User: The target is a bacterial YdhG-like domain-containing protein: MQDERITTLLQDISLSSDRHYAIVQAVRHAVLAIGDDVTEQVKYGGILFGSPQPFCGVFAYANHVSIEFSHGASLPDEYGLLEGKGKMRRHLKLHGIDDITALRVGHYIALAYTAPR
The starting design is a 71-residue minibinder: DEEADMEFIDKIDERLEAVRGRTTDPKLLKMIAKRQQPLAEAALIGDVDMGLFKKDSMVEVKKMEALLAQQ

Modelled complex:
């Protein structure tokens, strides 16, 4: 059921934007690789990742891909790259595949995965 | 009030997912993508004008469903 929804979402992103599809898949694979217990589900037009509670998500919007950190406000932000004005949520805006490295997405994924929640 | 807002948001999410699952039309998929950001912001951040969000969502979702029916 969720596998089918994930497949459909990814196919739809691919039909809309090859660039966004590549970014979403790269982020998704990085999040899934961080731990054997990471789950994924489709919600609100993106993929929410949990262990077991949600800790981040990836969303393909019209003009960029966003990785959202559910408790981002409490994460150490050594590089000062996290964006957002909400109480808890922070995000990184990705416009190309090179932004994954440039915005240190893997660093923030690891922090979010290990943070208490 | 907040529970009703979340029920509305979840209903819109369900309708958008149903349209997404039944089309390969890039124009329609792009319309859905444009609605996803306000939807995620309403659901996850909560700093949105809910009256405007609900009005826009109903207009746009009905338009997408009508376009799907013409496929």
């Amino acid at each position: 059921m969720q596998d089918e929804r994930i497949t459909t979402l990814l196919q739809d992103i691919s039909l809309s934007s090859d660039r966004h599809y590549a970014i979403v898949q790269a982020v998704r694979h990085a999040v899934l690789a961080i731990g054997d217990d990471v789950t994924e589900q489709v919600k609100y037009g993106g993929i929410l990742f949990g262990s077991p509670q949600p800790f981040c998500g990836v969303f393909a919007y019209a003009n960029h891909v966003s990785i959202e950190f559910s408790h981002g406000a409490s994460l150490p932000d050594e590089y000062g790259l996290l964006e957002g004005k909400g109480k808890m949520r922070r995000h990184l805006k990705l416009h190309g595949i090179d932004d994954i490295t440039a915005l240190r997405v893997g660093h923030y994924i690891a922090l979010a995965y290990t943070a208490p929640r | 009030d907040e529970e009703a807002d979340m029920e509305f948001i979840d209903k819109i999410d369900e309708r958008l997912e149903a349209v997404r699952g039944r089309t390969t039309d890039p124009k329609l998929l792009k319309m859905i993508a444009k609605r996803q950001q306000p939807l995620a912001e309403a659901a996850l951040i909560g700093d949105v004008d809910m009256g405007l969000f609900k009005k826009d969502s109903m207009v746009e979702v009905k338009k997408m469903e009508a376009l799907l029916a013409q496929q």
Where do they meet?

Advisor: The site centers on the target's loop residue Tyr44, surrounded by Ile9, Asp10 and Asp13 of binder helix 1 and Leu39, Ala43 and Leu44 of helix 2. The binder also reaches target Lys43, Phe59, Tyr61 and Arg89, and a target helix bearing Asp12. All structures and outcomes here are computed, with no experimental confirmation. Each mutant is built on and compared with the incumbent, the best design so far.

User: Classify the effect of Q36M with A43Y on binding as increased, decreased or unchanged.

Advisor: Greatly decreased, as predicted. In binder helix 2, Gln36 rests against target Gly45 and Ala43 against target Tyr44, whereas the mutant cannot be placed reliably. Tyrosine may crowd the target loop, but neither mutation is isolated.

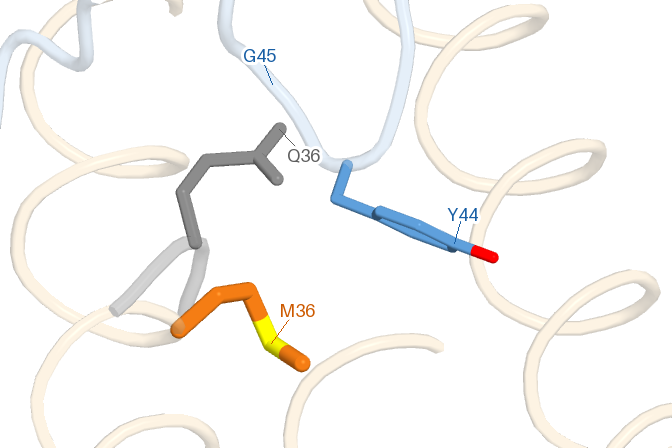
Q36M laid onto the earlier pose, with the old side chain gray, the new one orange, and target Tyr44 and Gly45 blue. The close-ups each come from a single predicted structure, whose polar contacts are dashed; the text follows the consensus of the predictions, so the two can differ.

User: Does Q36S with Q37I leave binding intact?

Advisor: No, it impairs predicted binding. The two binder glutamines touch target Gly45 and Tyr61, respectively, and without them the docking becomes uncertain. Their length and polarity may suit these loops.

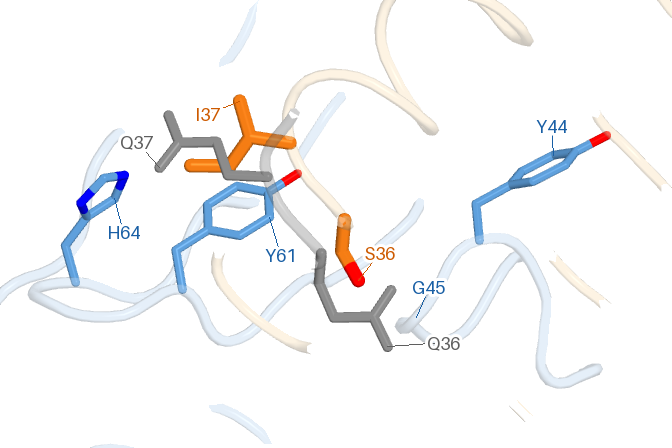
Q36S and Q37I with target Tyr44, Gly45, Tyr61 and His64.

User: Does the A43V mutant bind less well than the incumbent?

Advisor: Yes, less well in the prediction, with no dependable pose. Binder Ala43 lies against target Tyr44, and since valine and tyrosine both appear in weaker mutants, there may be room only for a small side chain.

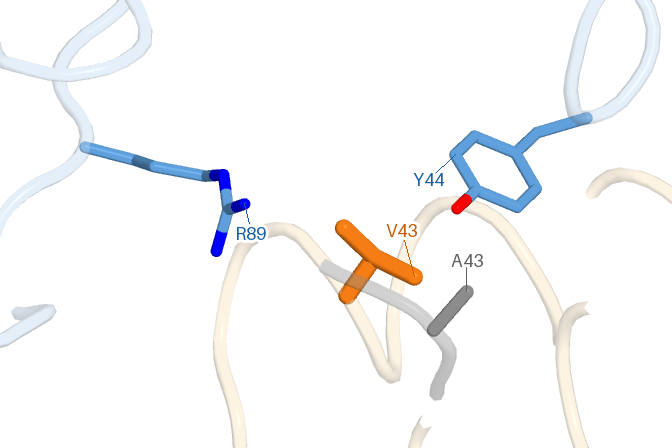
A43V with target Tyr44 and Arg89.

User: Tell me whether D10Q with L29N improves affinity.

Advisor: No, predicted affinity drops. Binder Asp10 forms a salt bridge with target Lys43 and a hydrogen bond to target Tyr44, while binder Leu29 leans on target Asp12 and Leu15. The mutant has no clear binding mode, and either the lost charge or the lost hydrophobic surface could be responsible.

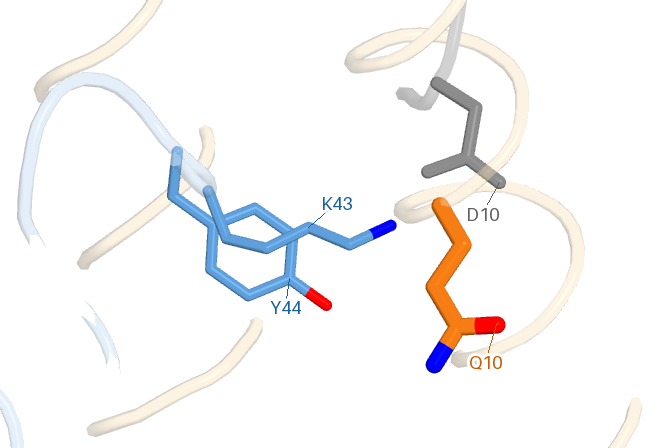
D10Q with target Lys43 and Tyr44.

User: Does Q37W do anything to binding at all?

Advisor: Yes, it weakens modelled binding. Tryptophan keeps the contact with target Tyr61, but the binder shifts. Its Gln36 gains target Tyr44, while its Arg20 and Thr24 lose target Leu9, Asp12 and Leu15. The large ring may tilt it away from the target helix.

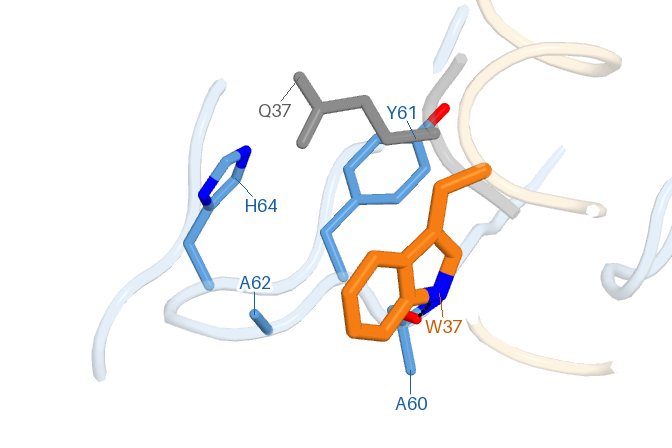
Q37W with target Ala60, Tyr61, Ala62 and His64.

User: Is binding increased, decreased or unchanged by D13R?

Advisor: Sharply decreased, by prediction. Binder Asp13 sits against target Tyr44 and hydrogen-bonds to its backbone, whereas arginine yields no trustworthy pose. A short carboxylate can accept a hydrogen bond from a backbone amide, which arginine's side chain cannot.

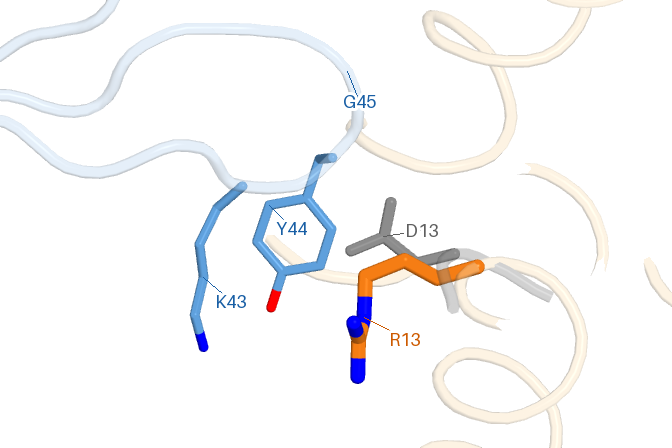
D13R with target Lys43, Tyr44 and Gly45.

User: Does D13E with L44K leave binding intact?

Advisor: No, predicted binding is severely impaired, and the placement is uncertain. Glutamate keeps the charge but may be too long for the bond to target Tyr44. Lysine brings positive charge where binder Leu44 touches target Tyr44 and Arg89, possibly repelling the latter. Either could matter.

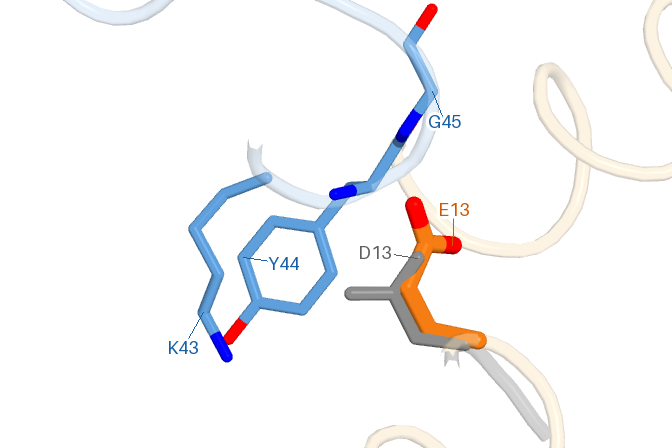
D13E laid onto the earlier pose, with target Lys43, Tyr44 and Gly45.

User: Does the Q37F mutant bind less well than the incumbent?

Advisor: Yes, it is expected to bind less well. Phenylalanine still meets target Tyr61, but binder Arg20, Thr24 and Leu29 lose target Leu9, Leu15 and Asp12, respectively. As with tryptophan, a ring here seems to cost contacts along the target helix.

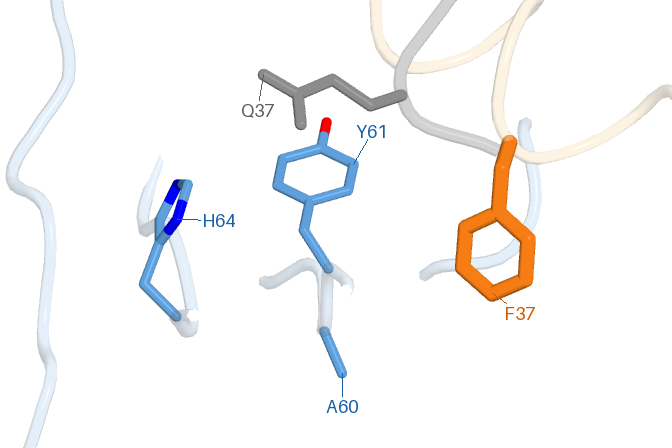
Q37F with target Ala60, Tyr61 and His64.

User: Does D13V improve affinity?

Advisor: No, computed affinity drops steeply, and no convincing pose emerges. Valine is compact, but its side chain cannot hydrogen-bond to the backbone of target Tyr44, which suggests that binder Asp13 matters for its chemistry as well as its size.

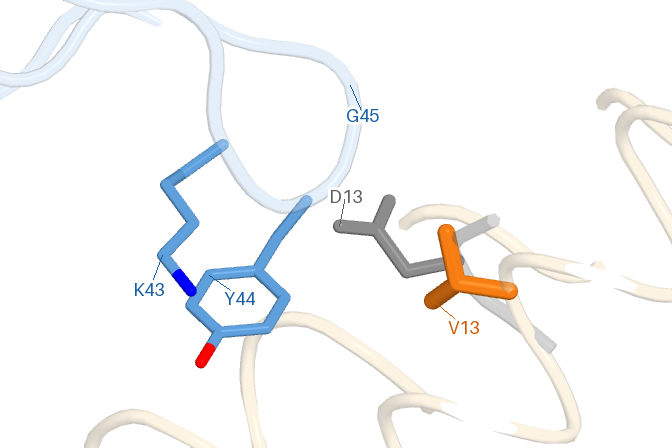
D13V with target Lys43, Tyr44 and Gly45.

User: Does R20N affect binding at all?

Advisor: Yes, it weakens predicted binding. Arg20 reaches from binder helix 1 to target Leu9 and Asp12. Asparagine may be too short to do so, though the mutant's pose is too uncertain to tell.

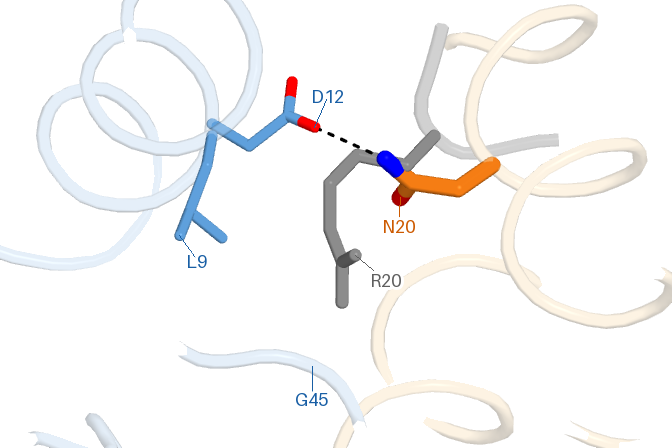
R20N with target Leu9, Asp12 and Gly45.

User: Classify the effect of E17D with T24K on binding.

Advisor: About unchanged in the prediction, so the starting design remains the incumbent. Binder Glu17 only grazes target Val42 and Gly45, whereas aspartate forms a salt bridge with target Arg5. In a binder loop, Lys24 keeps little of threonine's contact with target Leu15, and binder Arg20 loses target Leu9. Gains and losses may cancel.

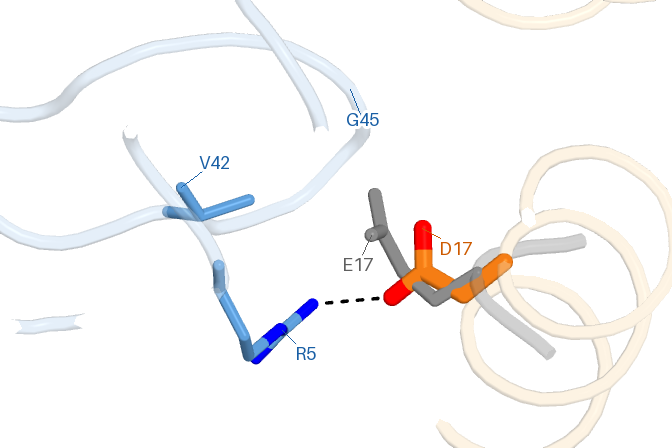
E17D with target Arg5, Val42 and Gly45.

User: Does L44F leave binding intact?

Advisor: Yes, and it improves predicted binding, making this mutant the incumbent. Leucine touches target Tyr44 and Arg89, and phenylalanine adds target Leu48, Phe59 and Glu68, probably filling a partly aromatic hollow more completely. The binder shifts: its Gln36 gains target Tyr44, its Thr24 leaves target Leu15, and its Arg20 trades target Leu9 and Asp12 for the like-charged Arg5.

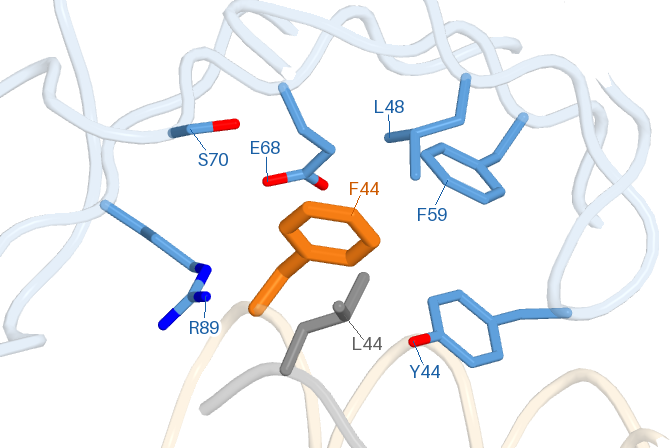
L44F with target Tyr44, Leu48, Phe59, Glu68 and Arg89.

User: Does the mutant with Q36M and F44R bind less well than this incumbent?

Advisor: Yes, less well as modelled. Methionine only brushes target Tyr44 and Gly45, where glutamine sits closely. Binder Arg44 gains a salt bridge with target Glu68 and a hydrogen bond to target Ser70, but loses target Leu48 and lies near target Arg89. Repulsion or looser packing may outweigh the new bonds.

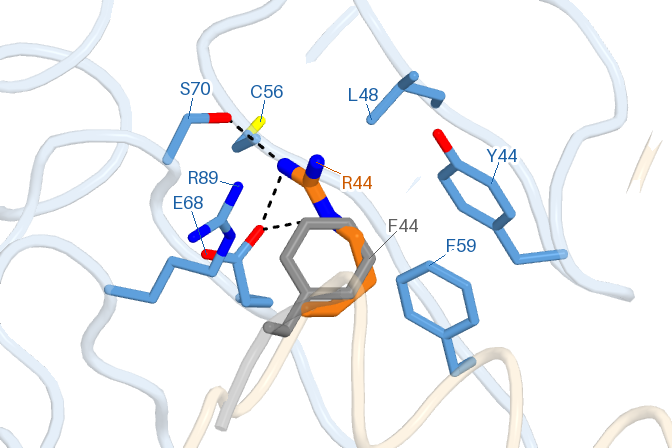
F44R with target Tyr44, Leu48, Phe59, Glu68, Ser70 and Arg89.

User: Tell me whether E17Q with A33I improves affinity.

Advisor: Yes, predicted affinity improves, and both mutations join L44F. The outgoing incumbent's Glu17 forms a salt bridge with target Arg5, whereas glutamine lies against target Arg5 and Val42, hydrogen-bonding to the first and to the backbone of the second. Binder Arg20 also leaves target Arg5, perhaps easing repulsion. Ile33, in binder helix 2, skims target Ser16, where alanine has no lasting contact. Neither mutation can be credited alone.

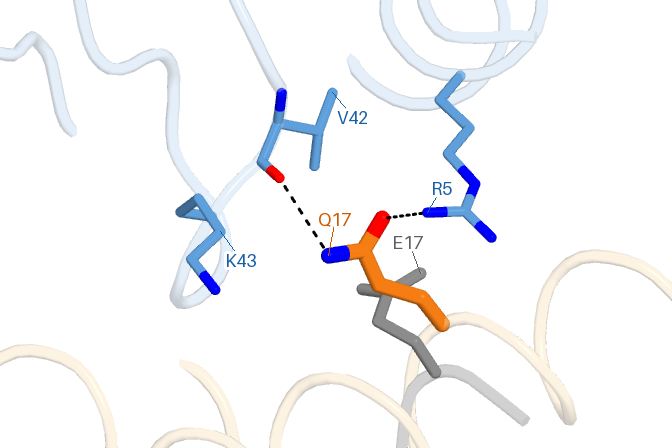
E17Q with target Arg5, Val42 and Lys43.

User: Does D10W with Q17W do anything to binding?

Advisor: Yes, it weakens computed binding. Binder Trp10 touches target Lys43, and binder Trp17 touches target Arg5, Thr8 and Val42, but the salt bridge and hydrogen bonds from these positions disappear. Binder Asp13 also loses its hold on the target loop. New contacts elsewhere apparently cannot replace this polar network.

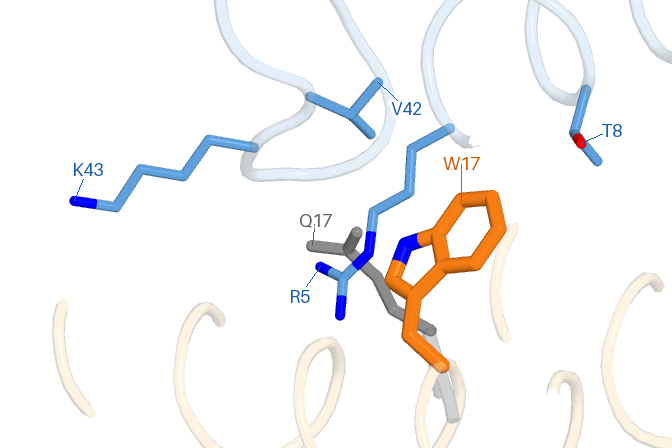
Q17W with target Arg5, Thr8, Val42 and Lys43.

User: Is binding increased, decreased or unchanged by D13G with F44N?

Advisor: Greatly decreased, by prediction. Glycine gives up aspartate's contacts with target Lys43 and Tyr44. Asparagine touches target Phe59 and Glu68 but loses target Tyr44, Leu48 and Arg89, and binder Gln17 loses its hydrogen bonds too. Two likely anchors change together, so their shares are unknown.

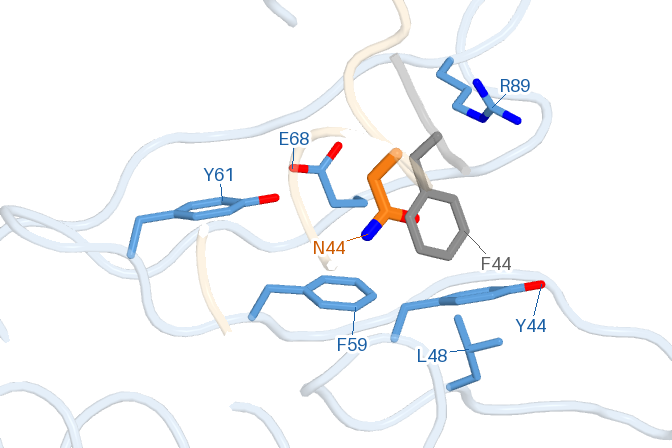
F44N with target Tyr44, Leu48, Phe59, Glu68 and Arg89.

User: Does P38K leave binding intact?

Advisor: Yes, and it greatly improves predicted binding, so it is carried forward. Neither proline nor lysine contacts the target steadily, so direct contacts do not explain this. Proline disrupts helical hydrogen bonding, and replacing it may let binder helix 2 settle better. Binder Gln36 gains target Tyr44 and binder Glu41 gains target Tyr61, although binder Phe44 loses target Leu48.

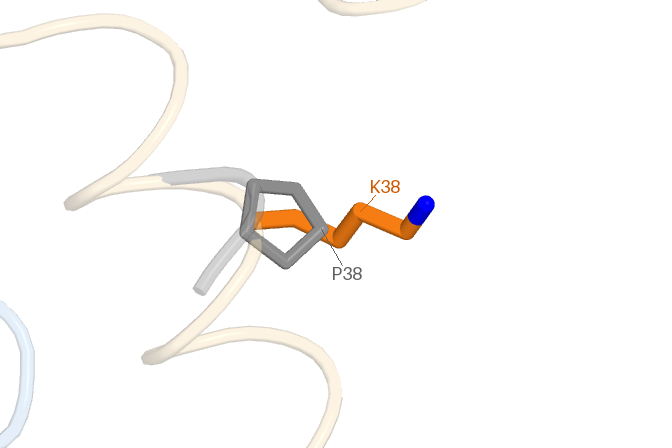
P38K, with no target residue near enough to be drawn.

User: Does the mutant with Q17D and Q37A bind less well than the incumbent?

Advisor: Yes, far less well in the prediction. Aspartate forms a salt bridge with target Arg5 but drops glutamine's contacts with target Val42. Alanine still touches target Tyr61, yet binder Glu41 loses that residue, and binder Asp13 and Arg20 lose target Lys43 and Thr8, respectively. Either shortened side chain could be responsible.

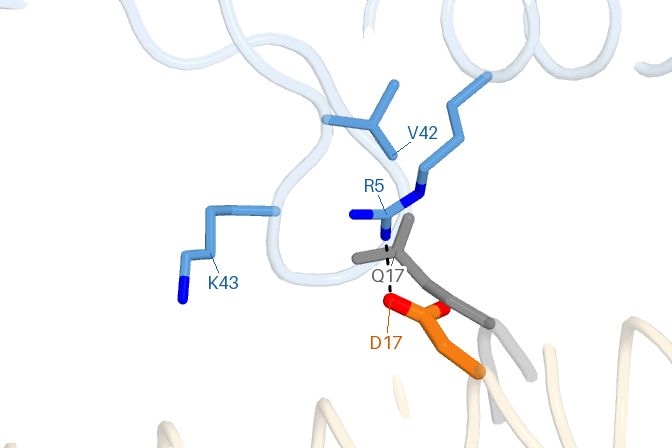
Q17D with target Arg5, Val42 and Lys43.

User: Which design is best overall?

Advisor: The one carrying E17Q, A33I, P38K and L44F, which has a confidently modelled interface and is predicted to bind far better than the start: DEEADMEFIDKIDERLQAVRGRTTDPKLLKMIIKRQQKLAEAAFIGDVDMGLFKKDSMVEVKKMEALLAQQ

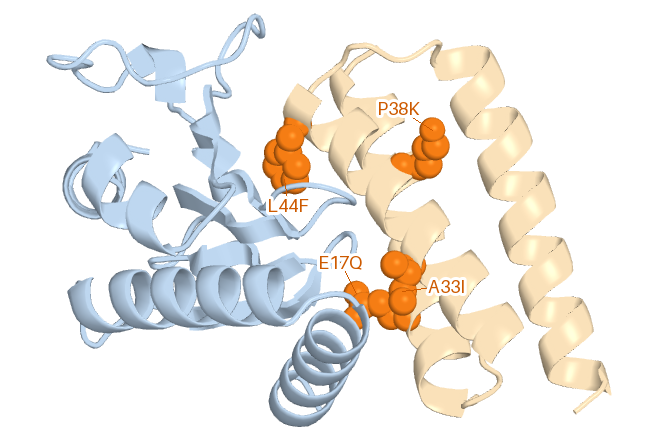
The final complex, with the target pale blue, the binder pale orange and side chains that differ from the start as orange spheres.

User: What does this target want from a binder?

Advisor: The predictions favor enclosing target Tyr44 between two helices. On binder helix 1, they favor mostly polar contacts: Asp10 pairing with target Lys43, Asp13 bonding to the backbone of target Tyr44, and a long Arg20 reaching target Thr8 and Asp12. Binder Gln17, favored together with Ile33, links target Arg5 and Val42.

On binder helix 2, they favor an aromatic Phe44 against target Tyr44, Phe59, Glu68 and Arg89, along with a small residue at binder position 43, glutamines at 36 and 37, and lysine over proline at 38. They disfavor replacing binder Asp13, enlarging Ala43, shortening Arg20 or putting rings at 37. On the weaker evidence of paired mutations, they also disfavor tryptophans at binder positions 10 and 17, and polar or positive side chains at 44.